# A nanobody against a Cohaesibacter YdhG-like protein

A histidine juts from a helix of our target, a YdhG-like domain-containing protein from Cohaesibacter. Its ring can both hydrogen-bond and pack against other side chains, and a second histidine lies nearby. What should a nanobody offer such a surface?

Target sequence: MTQSLDKMSKDVEAAFAAFPDPARMALLTVRRWIHEIAGARSDVGAIHEEVKWGQPSFATRPKTGCPIRLGMPKDGRSAALYVPCQSKLIAQLREHYDASPPANWQFEGKRAIHFDPTKPLPETELRHAITLGLTYYSAKRD

Starting nanobody: QVQLVESGGGLVQPGRSLRLSCAASGYSFDFALMAWYRQAPGKQRELVASILFDGRANYADSVKGRFTISRDNGKNTVYLQMNSLKPEDTAVYYCNVDSLSYWGQGTQVTVSS

Here is the predicted structure of the unmutated complex.
Amino acid sequence: MTQSLDKMSKDVEAAFAAFPDPARMALLTVRRWIHEIAGARSDVGAIHEEVKWGQPSFATRPKTGCPIRLGMPKDGRSAALYVPCQSKLIAQLREHYDASPPANWQFEGKRAIHFDPTKPLPETELRHAITLGLTYYSAKRD
Amino acid sequence: QVQLVESGGGLVQPGRSLRLSCAASGYSFDFALMAWYRQAPGKQRELVASILFDGRANYADSVKGRFTISRDNGKNTVYLQMNSLKPEDTAVYYCNVDSLSYWGQGTQVTVSS
Repeated sequence: MTQSLDKMSKDVEAAFAAFPDPARMALLTVRRWIHEIAGARSDVGAIHEEVKWGQPSFATRPKTGCPIRLGMPKDGRSAALYVPCQSKLIAQLREHYDASPPANWQFEGKRAIHFDPTKPLPETELRHAITLGLTYYSAKRD
Repeated sequence: QVQLVESGGGLVQPGRSLRLSCAASGYSFDFALMAWYRQAPGKQRELVASILFDGRANYADSVKGRFTISRDNGKNTVYLQMNSLKPEDTAVYYCNVDSLSYWGQGTQVTVSS
């Protein structure tokens, strides 16, 4: 439990600490899933954490995936997983989820998945999304 | 390298059943979404069913109640049980994982009298 994945730079630690609970706890859970998935897969590079636009950001080295950011919209009503809006990631996820959306799951345009941090997290679906994000370049997709 | 091998197709009469299998390798299927698609002659490939790692499934309206998707995570295998087959189900059936651009050969299902 207290492994290397819990260690953060001071800037990243401060960015997570700035989120109010329960969003902070939910986003730390998603962070743990990002590290678990990356550590279990040979087609995902090492996770590099930094702060971009005030939000924790996760990149792969070498570049196997697209950047993932975790945060909250300005209205504070949700927690969110952000991806580059120029990527096809949200479109790829919509192919499977639009007809039968997961509980506690809202797409935003081409850039985000929102969830209510006071409700059970859609763990299987979020882990699926993280996997697609972390393998965005290493796995060929249409 | 990714490999997807579909099997279990055939020629059957309307109202009969078939069970398709897809063996997958060369990709980690942890938390992967697995799916069945079909393509009839002259038509675009269409999603038939999908299944999450935890077993929750979704179906196209045209097959709901007749088809059942399942997966064996220990064998990296996805199945499609097709009951009450109709001539409209005639197609080549393909499995897919995580929307990868890799496709197998598919398996032909023909439903006719």

Every structure here, and every gain or loss, is computed rather than measured. Numbering is sequential along each chain, with no antibody scheme. Each variant changes the nanobody and is compared with the current lead, initially the starting design.

## L33K

Is L33K, in CDR1, a gain-of-affinity substitution?

Prediction: No, it sharply reduces affinity. The binder's Leu33 packs against the target's His96, Tyr97 and His128, whereas the lysine variant finds no reliable pose. Burying a charge among these rings is probably costly.

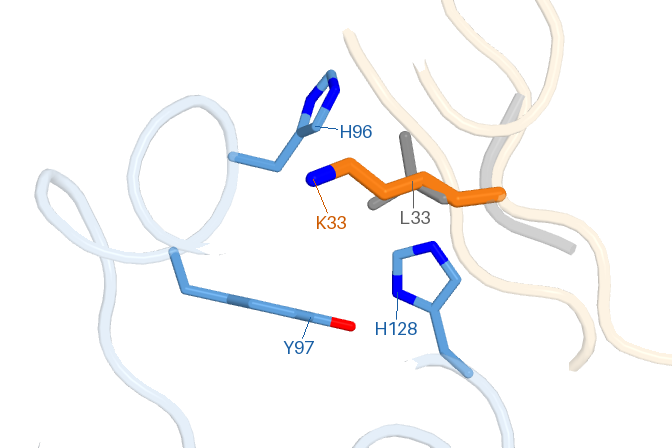
L33K overlaid on the earlier pose, with the old side chain gray, the new one orange and target His96, Tyr97 and His128 blue. Only one of the repeated predictions is pictured each time, with dashes for its possible hydrogen bonds; the description keeps to bonds found in a majority of the models.

## S99R

Can S99R, in CDR3, be regarded as beneficial for engaging the target?

Prediction: No, it is highly detrimental. Ser99 hydrogen-bonds to the target's His96; with arginine, the binding mode becomes uncertain. A positive charge may sit badly near the target's Arg141.

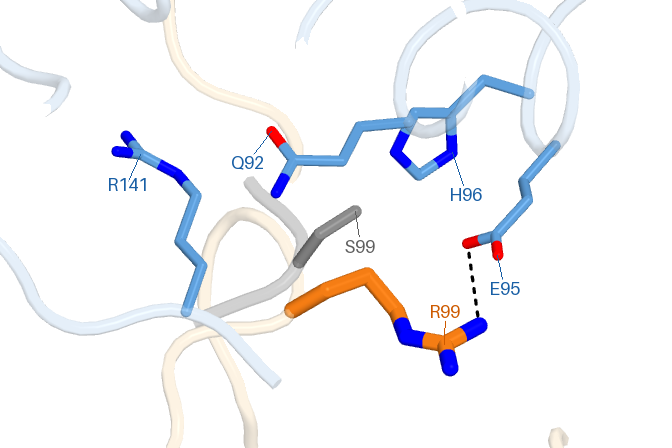
S99R with target Gln92, Glu95, His96 and Arg141.

## S28W

Would you expect S28W, in CDR1, to help this binder engage?

Prediction: No, it should hinder engagement badly. Ser28 makes a backbone hydrogen bond with the target's Arg41. Tryptophan could keep that bond in principle, yet no convincing complex emerges, perhaps because its bulk displaces the loop.

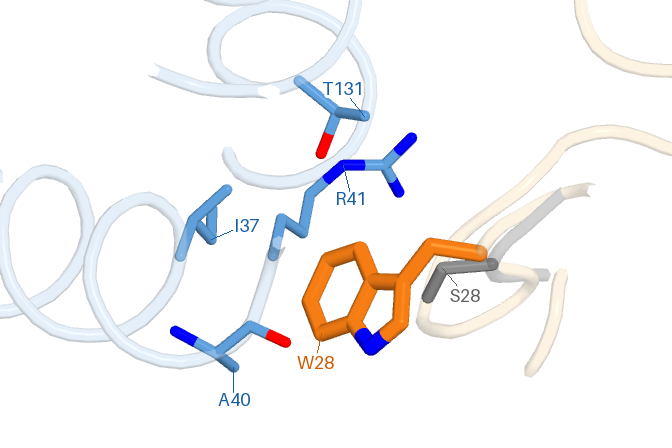
S28W overlaid on the earlier pose, near target Ile37, Ala40, Arg41 and Thr131.

## D54N

Would the CDR2 variant D54N bind more weakly than the current lead, or more strongly?

Prediction: More strongly, most likely. Asp54 hydrogen-bonds to and packs against the target's Thr124; asparagine keeps only the packing. Removing a negative charge beside the target's Glu125 plausibly outweighs the lost bond. Elsewhere, binder Ser50 and Leu47 reach target His96 and Glu95 respectively, while Leu52 leaves target Tyr97. D54N is carried forward.

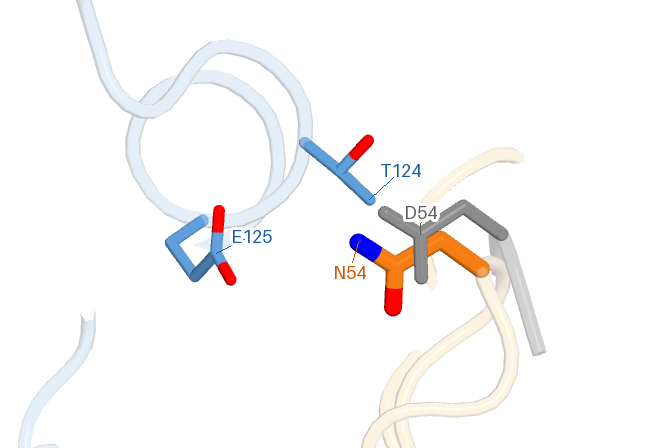
D54N with target Thr124 and Glu125.

## A32V

Does A32V, in CDR1, raise affinity?

Prediction: No, it lowers it. Ala32 only grazes the target's His128, and valine adds just a brush with Thr131. Meanwhile, the binder's framework residues Tyr37 and Leu47 lose the target's Glu95, suggesting that the branched side chain shifts how the nanobody sits.

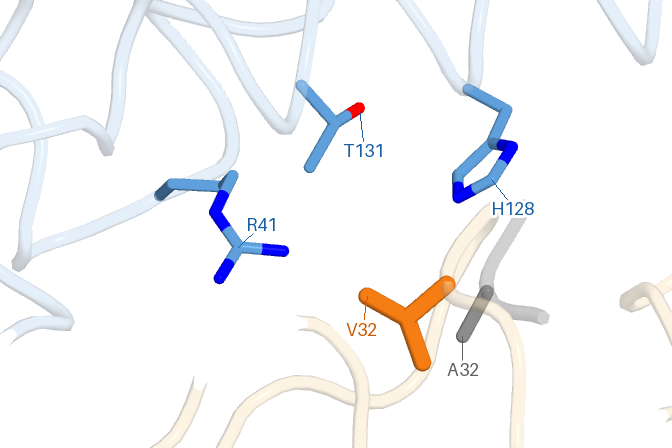
A32V with target Arg41, His128 and Thr131.

## N54S

Is N54S, in CDR2, beneficial for engagement?

Prediction: No, it is very damaging. Serine, like asparagine, packs on the target's Thr124, so the local contact explains little. CDR1 gains contacts, but binder Ser50 loses target His96, and Arg56 loses its hydrogen bond to the target's Pro101 backbone. Evidently, being neutral is not enough here.

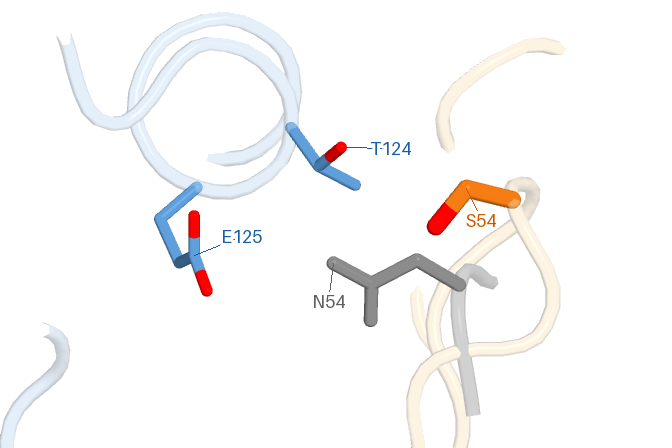
N54S with target Thr124 and Glu125.

## L33N

Should L33N, in CDR1, help the binder engage?

Prediction: No, it should be a major hindrance. Leucine's packing on the target's His96, Tyr97 and His128 gives way to an unsettled pose. Asparagine is similar in size and uncharged, so polarity itself looks unwelcome.

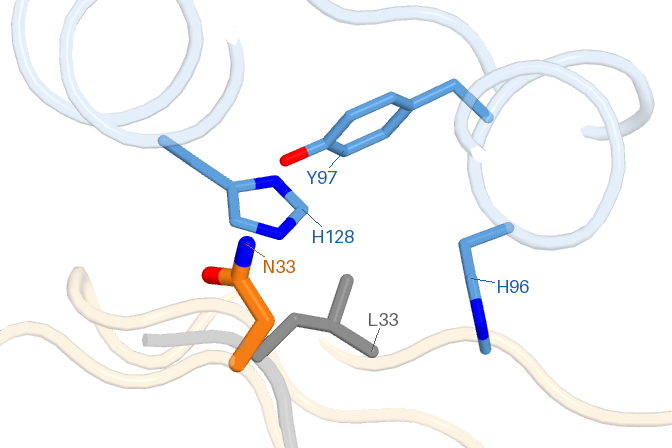
L33N overlaid on the earlier pose, beside target His96, Tyr97 and His128.

## L52F

Would L52F, in CDR2, weaken binding or strengthen it?

Prediction: Weaken it greatly, most likely. Leu52 fits against the target's Thr124, Glu125 and His128, but phenylalanine yields no dependable arrangement. Both are hydrophobic, so the larger, rigid ring is probably the wrong shape.

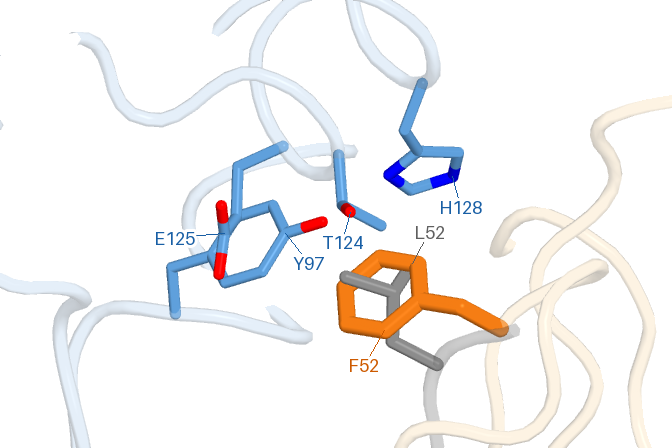
L52F with target Tyr97, Thr124, Glu125 and His128.

## A32G

Is A32G, in CDR1, a gain-of-affinity substitution?

Prediction: No, affinity falls steeply. Alanine hardly meets the target's His128, yet with glycine the complex cannot be placed with confidence. Alanine may support the loop's shape, with glycine too flexible and valine too bulky.

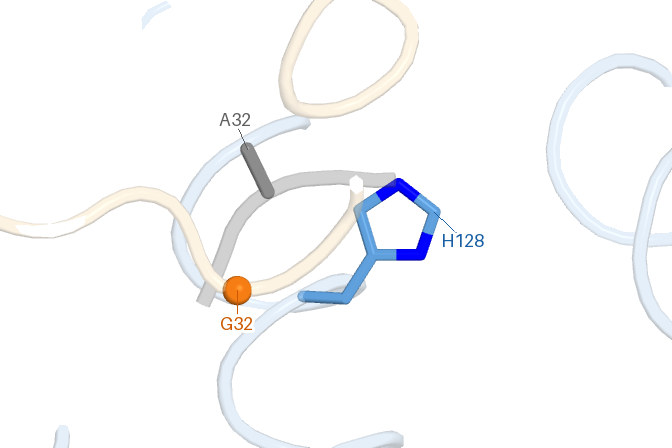
A32G with target His128.

## F31L

Can we count F31L, in CDR1, as beneficial?

Prediction: No, it is strongly detrimental. Phe31 packs on the target's Arg127; leucine keeps that contact and adds Ile37. However, binder Ser28 loses its backbone bond with target Arg41, and CDR3 loses packing on Gln92 and Arg141. A flat ring may suit the arginine better and steady the surrounding contacts.

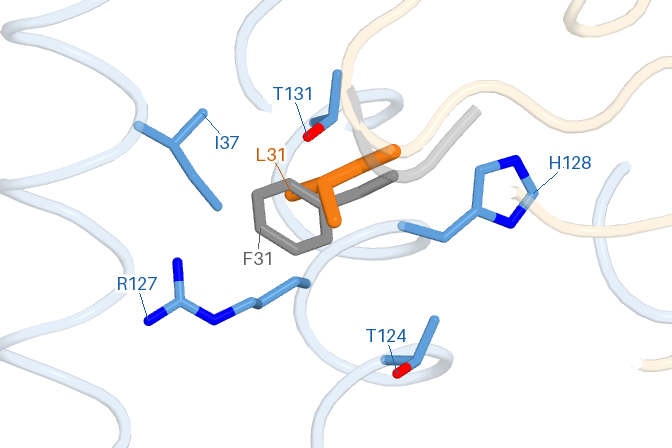
F31L with target Ile37, Thr124, Arg127, His128 and Thr131.

## D98N

Would you expect D98N, in CDR3, to aid engagement?

Prediction: No, it should impair it severely. Asparagine preserves aspartate's hydrogen bond to the target's His128 and its packing on Leu132, but drops the backbone hydrogen bond with Arg141. Binder Tyr27 and Leu100 also lose Arg141, and Ser101 loses its backbone pairing with target Lys140. Gains elsewhere do not compensate. The negative charge probably helps hold this basic tail of the target.

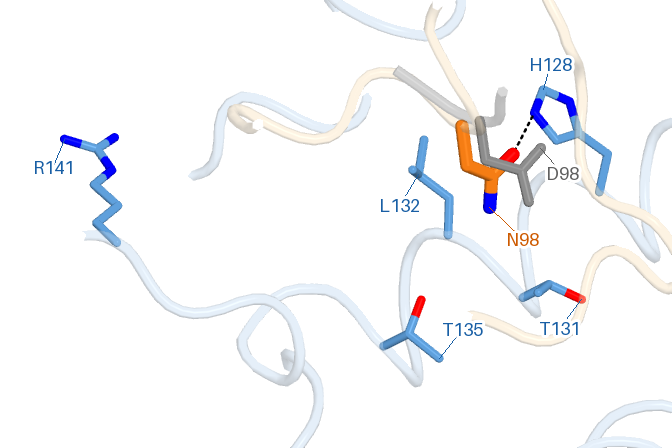
D98N with target His128, Thr131, Leu132, Thr135 and Arg141.

## D98L

Would the CDR3 variant D98L bind more weakly than the current lead, or more strongly?

Prediction: Far more weakly, most likely. Leucine offers neither aspartate's charge nor a side-chain hydrogen bond to the target's His128, and no trustworthy pose results. A greasier neighbor for the target's Leu132 seems a poor exchange.

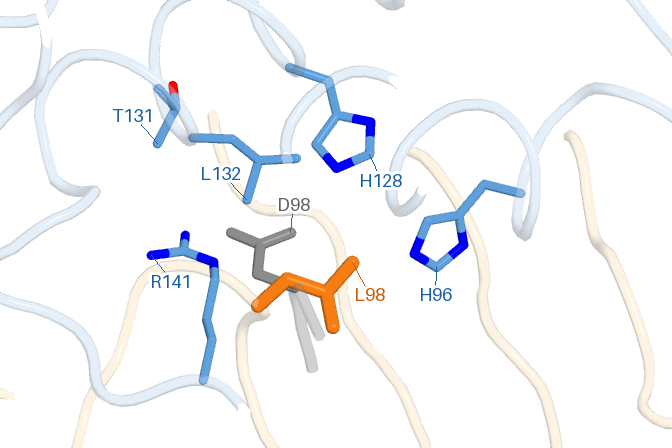
D98L with target His96, His128, Thr131, Leu132 and Arg141.

## L33A

Does L33A, in CDR1, improve affinity?

Prediction: No, it cuts affinity drastically. Alanine is nonpolar but probably too short to replace leucine against the target's His96, Tyr97 and His128, and the docking is unresolved. Taken with lysine and asparagine, this suggests a need for both hydrophobicity and volume.

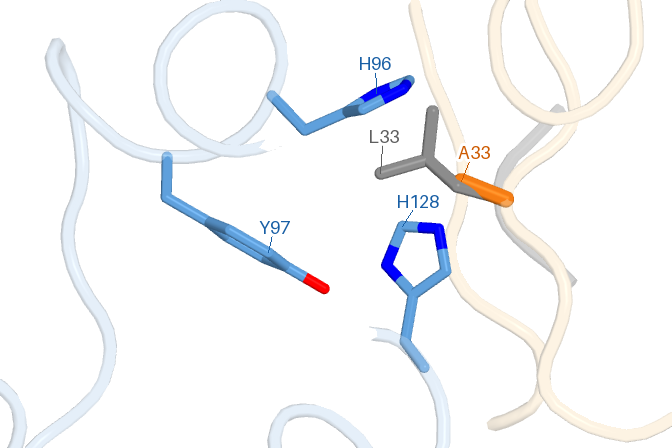
L33A overlaid on the earlier pose, beside target His96, Tyr97 and His128.

## L100F

Can L100F, in CDR3, be regarded as beneficial?

Prediction: No, it is highly unfavorable. Phenylalanine packs on the target's Ala139 and Arg141, just as leucine does. Binder Ser99 loses target Gln92, while Tyr27 and Leu52 gain packing. These contacts do not explain so large a drop.

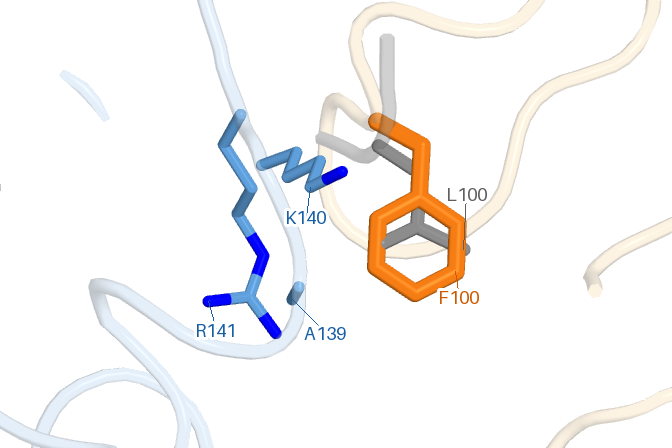
L100F with target Ala139, Lys140 and Arg141.

## S99F

Would you expect S99F, in CDR3, to help the binder engage?

Prediction: Yes, it should help. In the current lead, Ser99 only packs on the target's Gln92; phenylalanine also reaches Leu132. Binder Leu52 regains target Tyr97 and Asn54 hydrogen-bonds to target Glu125, although Tyr37, Leu47 and Leu100 each lose some packing. Since a large ring fits, arginine's trouble here was probably charge more than size. S99F joins the current lead.

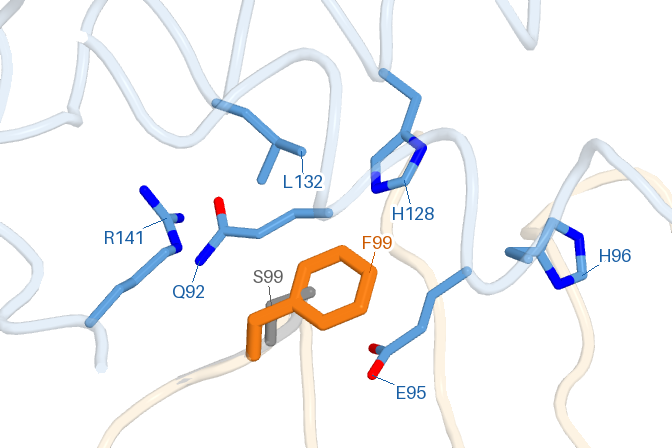
S99F with target Gln92, Glu95, His96, His128, Leu132 and Arg141.

## S50W

Would S50W, in CDR2, make binding weaker or stronger?

Prediction: Stronger, most likely. Ser50 hydrogen-bonds to and packs on the target's His96. Tryptophan gives up the bond but spreads across His96, Tyr97 and Ser100, a broader contact that plausibly repays the loss. Binder Phe31 also gains target Ile37 and Thr131, while Asn54 loses its bond to target Glu125. S50W is kept.

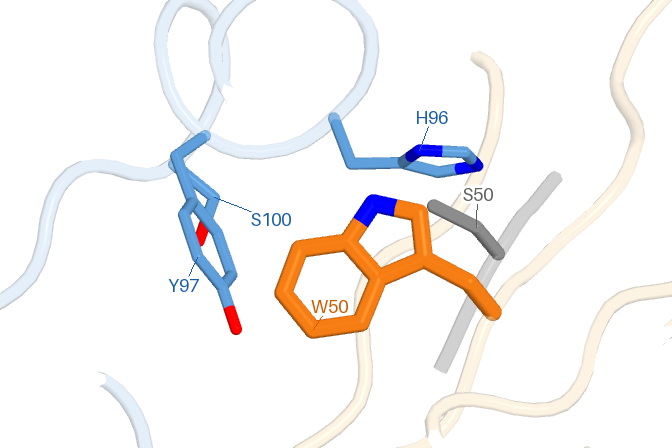
S50W with target His96, Tyr97 and Ser100.

## What does this target want?

The best design combines S50W, D54N and S99F. It has a confidently modelled interface and is predicted to bind far better than the starting nanobody.

Final nanobody: QVQLVESGGGLVQPGRSLRLSCAASGYSFDFALMAWYRQAPGKQRELVAWILFNGRANYADSVKGRFTISRDNGKNTVYLQMNSLKPEDTAVYYCNVDFLSYWGQGTQVTVSS

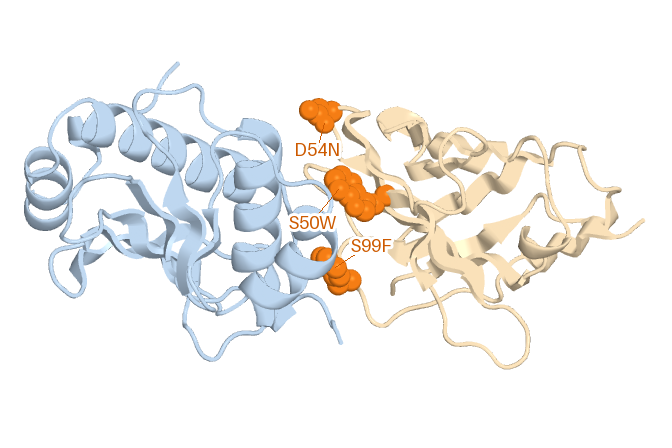
The final complex, with the target pale blue, the binder pale orange and the changed side chains as orange spheres.

The predictions favor hydrophobic cover for the target's His96, Tyr97, His128 and Leu132. On the binder, that means leucines at 33 and 52, with large aromatics at 50 and 99. Nearby, they favor Phe31 against the target's Arg127, and a small Ala32.

The favored polar residues depend on their surroundings. Binder Asp98 bonds to the target's His128 and seems to need its charge near Arg141, with Ser101 pairing with the target's Lys140 backbone. Beside the target's Glu125, which forms a salt bridge with binder Arg56, position 54 does better as asparagine than as aspartate or serine.

The predictions argue against positive charge at binder positions 33 and 99, a polar or short side chain at 33, and loss of the acid at 98. They also disfavor tryptophan at 28 and phenylalanine at 52 or 100: added bulk appears to pay where a small serine leaves the target's His96 region poorly covered.